# A Minibinder Against a DUF3293 Domain Protein

A helical surface that mixes greasy side chains with charged ones poses an awkward chemical problem. A binder has to cover the leucines and phenylalanines while accommodating lysine, arginine and aspartate close by, and each charge it takes out of water needs compensation. Such is the site on this bacterial DUF3293 domain-containing protein.

Target sequence: MSLWEAYRDSVFICRQRLASQLSFAIISAQNPAGELKNPHLNLCLDKRFEGFLQQARIPFRSVVGASADLRFQEKSWIVFCDKVQAMQLGRDLQQNAIYWVEQNKLYLVPVLYQRTEEYLGLFESRVILLAD

Starting minibinder, 93 residues: DKITVTVEYDEETDAYVVIVYLDEDGSLPFVLVISKDEVYVEPSSIIDGKVIEIKSNSFSGPVDDDVTVELDENNVLTITVDDVTVEVKLTKN

The starting binder lays its strands across the helix that carries the target's His40, Leu43, Cys44, Lys47 and Arg48. A script chooses the changes, and each candidate is compared with the working design, the best one so far. Every structure and outcome here is a computed view of the interface, not a laboratory measurement.

## E42S

The predicted effect of E42S on binding is upward. The binder's Glu42, on its fourth strand, lies against the target's Cys44 and Leu45 and forms a salt bridge with Arg48. Serine keeps only a touch on Arg48, but the following binder loop gains contacts: Ser45 makes a backbone hydrogen bond with that arginine, and Ile46 meets the target's Asp92. A small side chain may let the loop settle. E42S enters the working design.

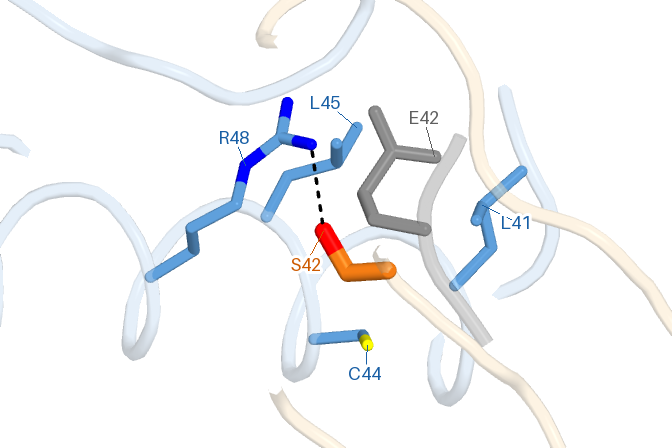
E42S beside the target's Leu41, Cys44, Leu45 and Arg48, with the old side chain gray, the new one orange and target residues blue. Each close-up shows one of several predicted models, with close polar atoms joined by dashes; the text counts only contacts that most of the models share.

## E8A/I46F

There is reason to expect that E8A/I46F leaves binding about the same. Alanine removes the salt bridge from the binder's first strand to the target's Lys47. In the loop, Ile46 rests on the target's Arg48, Asp92 and Leu93, whereas phenylalanine only grazes Arg48. These losses don't explain the level result, and the working design stays.

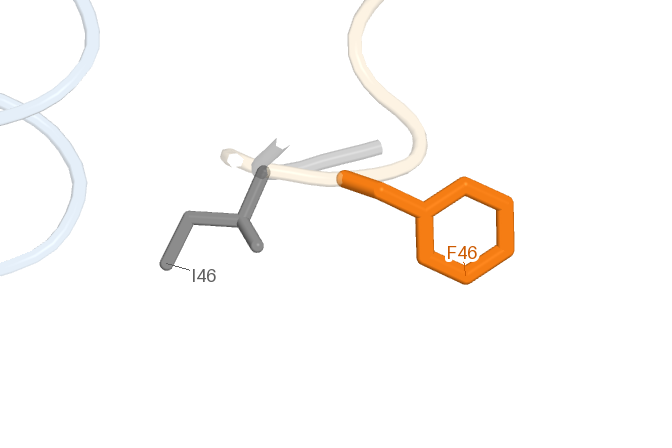
I46F, with the old binder laid onto the new pose and no target residue near enough to draw.

## P43L/I46F

Following P43L/I46F, the complex shows impaired binding in the model. Binder loop position 43 keeps its backbone hydrogen bond to the target's Arg48. Phe46 makes one too, but gives up isoleucine's packing. Losing proline may loosen the loop, though neither change is tested alone. Both are dropped.

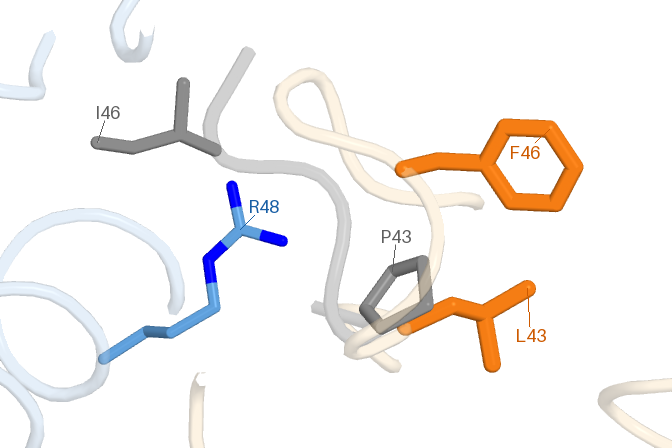
P43L/I46F near the target's Arg48, with the old binder laid onto the new pose.

## I47Q

Applied to this binder, I47Q is predicted to be detrimental. The loop's Ile47 only brushes the target's Asp92 and Gln94, while glutamine settles against Asp92. Closer contact brings no benefit, and the contacts offer no clear reason. Isoleucine stays.

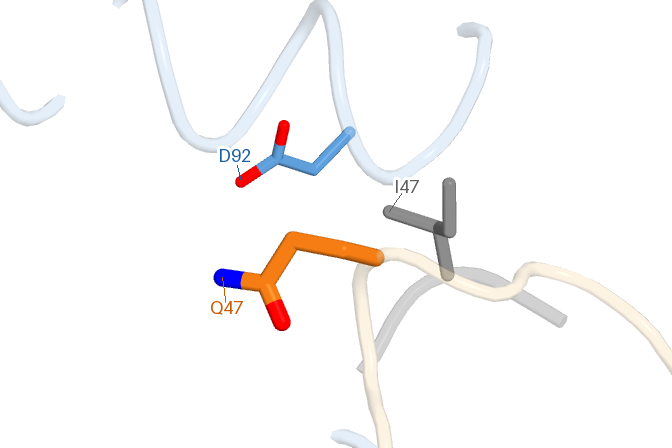
I47Q beside the target's Asp92, with the old binder laid onto the new pose.

## Y40L/I47E

For Y40L/I47E, predicted binding heads sharply downward. The model no longer places the binder with confidence. Its Tyr40, on the fourth strand, had hydrogen-bonded to the target's Asn38 and leaned on His40 and Leu41, and leucine has no hydroxyl to offer. Glu47 could also bring negative charge near the target's Asp92. Either might be responsible, and neither is kept.

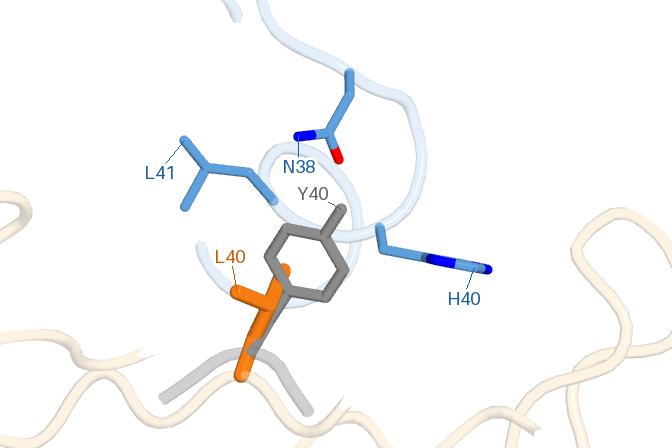
Y40L with the target's Asn38, His40 and Leu41.

## A15Q/I47P

We can expect A15Q/I47P to make binding much weaker. Again, no reliable pose emerges. The binder's Ala15, on the second strand, had only skimmed the target's His40, and Ile47 was similarly peripheral. Glutamine might crowd the interface, or proline might distort the loop, but such light contacts cannot settle it. The pair is discarded.

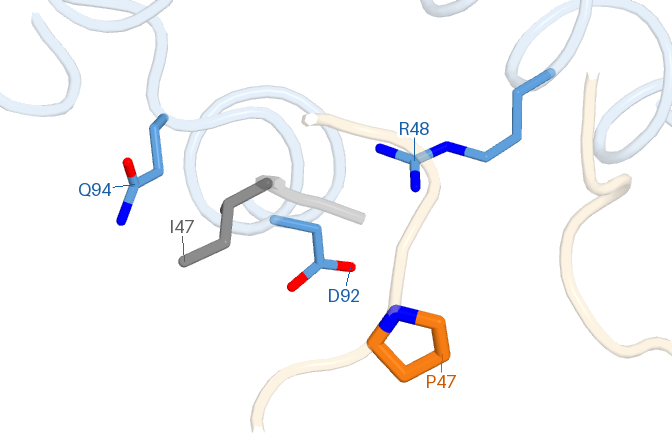
I47P laid onto the earlier design's pose, near the target's Arg48, Asp92 and Gln94.

## T13H/I46G

With T13H/I46G, the modelled complex shows improved binding. At binder loop position 13, histidine preserves threonine's backbone hydrogen bond to the target's His40, while its ring packs against Pro39 and Leu43.

Gly46 trades isoleucine's packing for a backbone hydrogen bond to the target's Arg48. The neighboring Ile47 now bonds to Arg48 through the backbone too, and reaches the target's Phe49 and Phe52, although the binder's Ser45 loses its bond. Glycine's flexibility plausibly lets Ile47 find this greasy patch. The changes share the credit, and both carry forward.

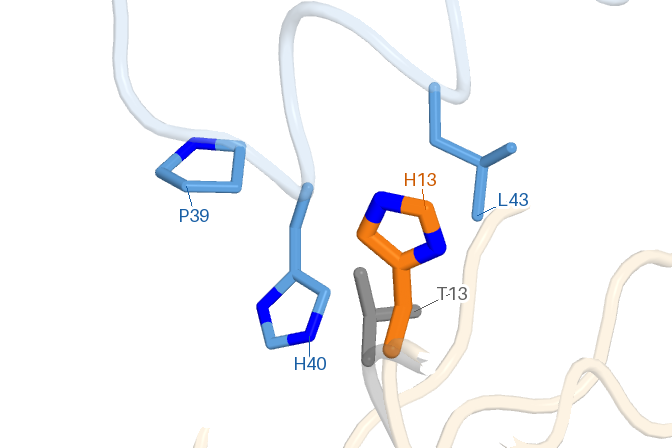
T13H with the target's Pro39, His40 and Leu43.

## E38G/G46I

In this binder, E38G/G46I is predicted to be highly detrimental. Glycine removes the hydrogen bond from the binder's loop residue Glu38 to the target's His40, and the restored Ile46 makes no lasting contact. The pose shifts, and Ile47 loses its hold on the target's Arg48 and Phe49. Contacts gained elsewhere apparently cannot compensate. Both changes are rejected.

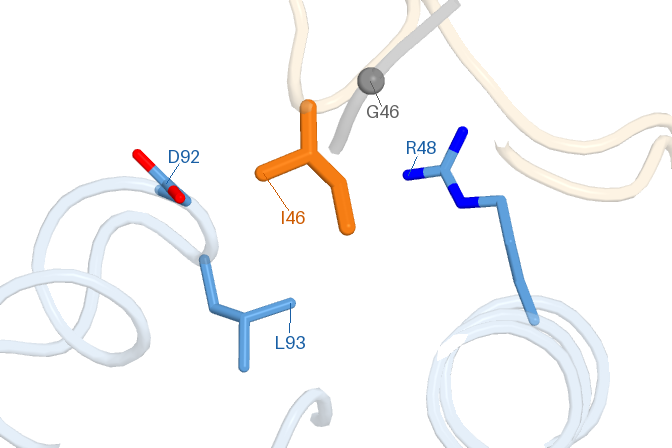
G46I near the target's Arg48, Asp92 and Leu93, with the old binder laid onto the new pose.

## F30L/N57K

F30L/N57K moves predicted binding upward. Neither binder position 30, on the third strand, nor 57, in a loop, touches the target steadily before or after. An effect on the binder's own fold is possible, but the contacts don't explain the gain. Both changes join the working design.

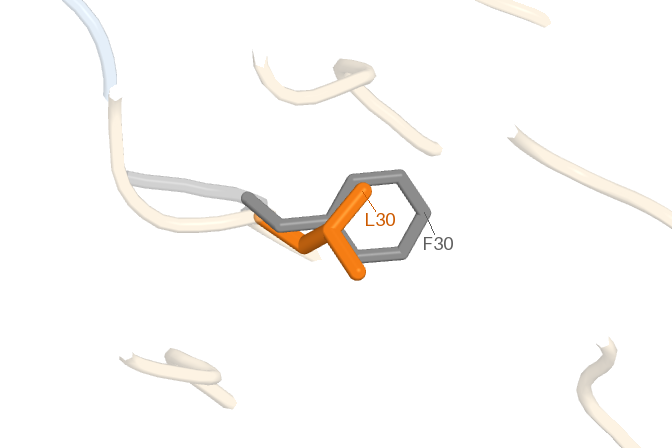
F30L, with no target residue close enough to draw.

## D48G

D48G is expected to make binding neither stronger nor weaker. The binder's loop residue Asp48 sits against the target's Asp92, pairing like charges. Glycine only grazes the target's Arg48, Asp92 and Gln94, so relief from repulsion may be offset by lost packing. Aspartate remains.

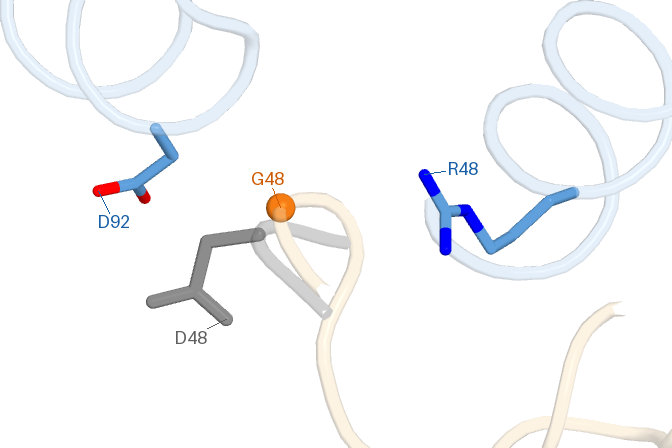
D48G near the target's Arg48 and Asp92.

## D48Y

After D48Y, the computed complex shows impaired binding. Tyrosine removes the like-charge pairing and still rests on the target's Asp92. Taken with the glycine result, this suggests that the repulsion costs little and a bulky ring suits the loop poorly. The working design is unchanged.

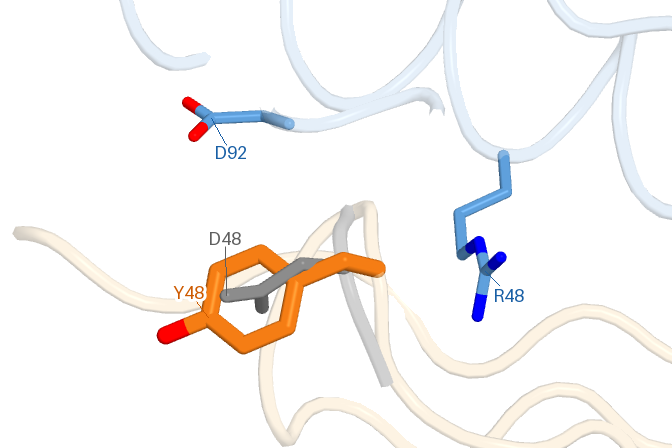
D48Y near the target's Arg48 and Asp92.

## S35P/D48G

Applied together, S35P/D48G is predicted to harm binding. At binder loop position 35, proline touches the target's His40 just as serine does, and Gly48 gains a backbone hydrogen bond to the target's Gln94. Since D48G alone is neutral, suspicion falls on proline, perhaps because it constrains the backbone. Neither change is kept.

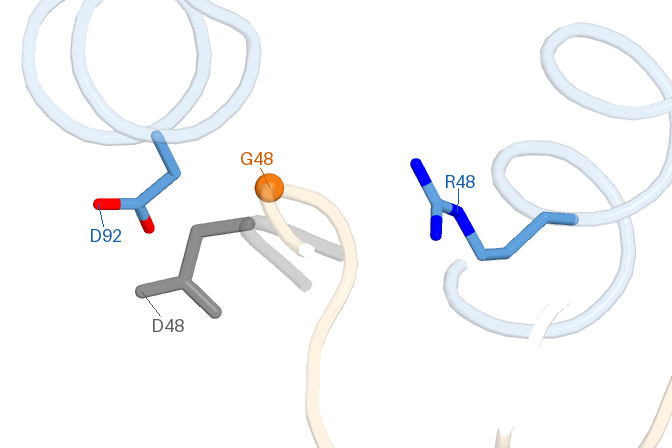
D48G in the S35P/D48G candidate, near the target's Arg48 and Asp92.

## S42F

The predicted direction for S42F is downward. Where serine touches only the target's Arg48, phenylalanine also covers Leu41, Cys44 and Leu45. However, the binder's Tyr40 leaves Cys44, and Ile47 loses its bond to Arg48 and its contact with Phe52. Like the original glutamate, a large side chain here seems to gain local contact at its neighbors' expense. Serine stays.

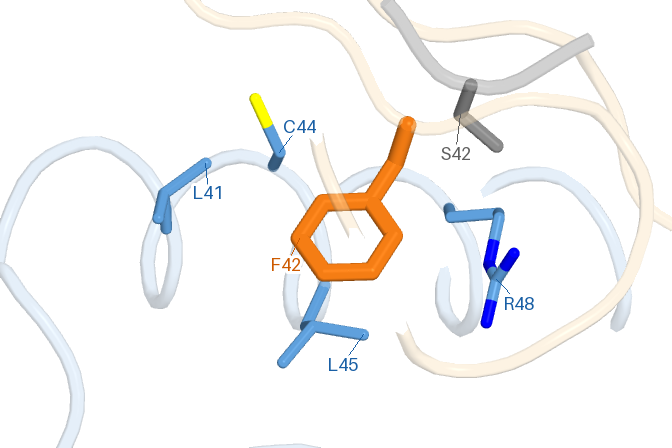
S42F against the target's Leu41, Cys44, Leu45 and Arg48.

## S45N/I47Q

There is reason to expect weaker binding from S45N/I47Q. Binder loop position 45 has no steady contact either way. Ile47, by now, bonds to the target's Arg48 and nestles against Phe49, Phe52, Asp92 and Leu93, and glutamine keeps none of this. A polar amide probably suits that largely greasy patch poorly, though Asn45 may contribute. The pair is set aside.

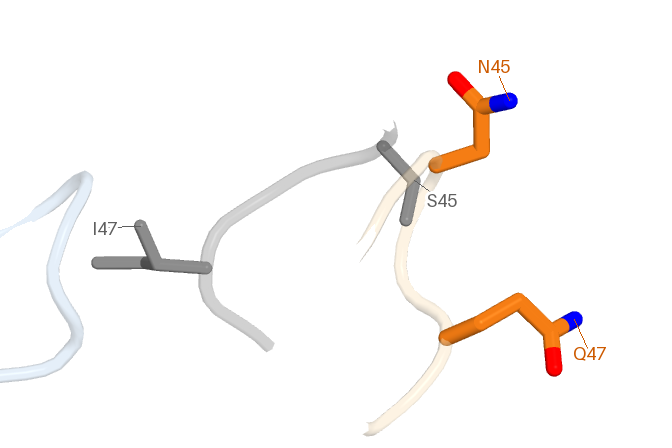
S45N/I47Q, with the old binder laid onto the new pose and no target residue near enough to draw.

## S27Q/V33H

Following S27Q/V33H, modelled binding is severely impaired. Binder loop position 27 stays marginal, near the target's Gln55. On the third strand, Val33 fits against the target's His40, Leu43 and Cys44, while histidine retains only His40. The pose shifts, and the binder's His13 loses its Pro39 contact and its hydrogen bond. The larger, polar ring at 33 is the likelier cause, but it is not tested alone. Neither change carries forward.

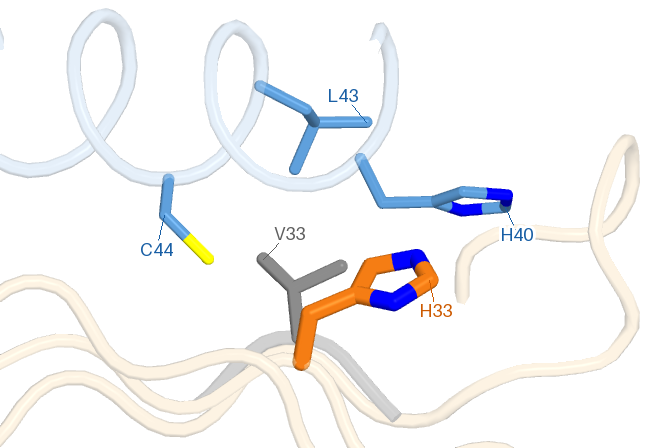
V33H with the target's His40, Leu43 and Cys44.

## V31E

V31E is predicted to be strongly detrimental to binding. The binder's Val31, also on the third strand, packs against the target's Cys44 and Lys47. Glutamate keeps Cys44 and gains a salt bridge to Arg48, but leaves Lys47. The ion pair probably cannot repay the cost of partly burying a charge. Valine stays.

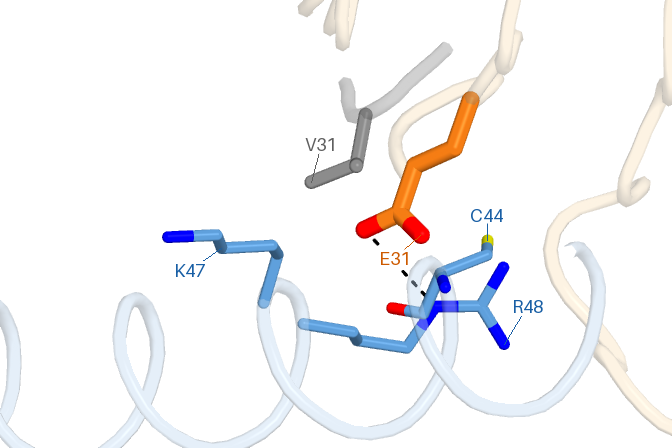
V31E with the target's Cys44, Lys47 and Arg48.

## The best design

The best design carries T13H, F30L, E42S, I46G and N57K. Its interface is modelled with confidence, and its predicted binding is far better than the starting binder's.

Final sequence: DKITVTVEYDEEHDAYVVIVYLDEDGSLPLVLVISKDEVYVSPSSGIDGKVIEIKSKSFSGPVDDDVTVELDENNVLTITVDDVTVEVKLTKN

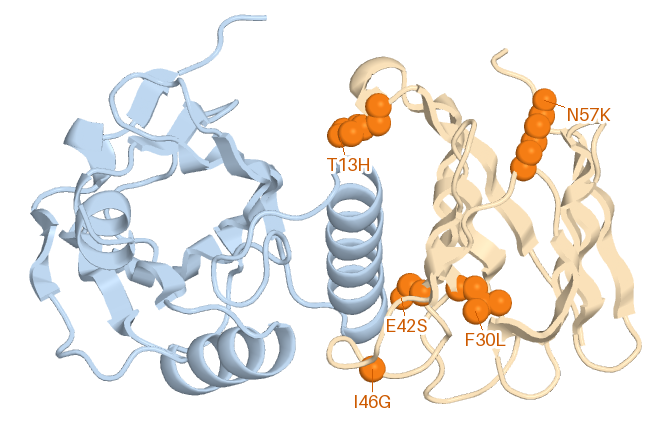
The final complex, with the target pale blue, the binder pale orange and side chains that differ from the start as orange spheres.

## What this target wants

Along the target's Leu43, Cys44 and Lys47, the predictions favor compact, nonpolar side chains, supplied by the binder's Val17, Val31 and Val33. Around the target's Asn38, Pro39 and His40, they favor keeping the binder's His13, Glu38 and Tyr40, which combine hydrogen bonds with ring packing, although none is tested alone.

Near the target's Arg48, the favored binder has a small residue at 42, glycine at 46 and a hydrophobic Ile47 reaching the target's Phe49, Phe52 and Leu93. Backbone hydrogen bonds hold that arginine, and designs that offer it a glutamate from position 31 or 42 fare worse.

The predictions argue against charge at binder position 31, bulk at 42 or 48, proline at 35, glutamine at 47 and, less certainly, a polar ring at 33.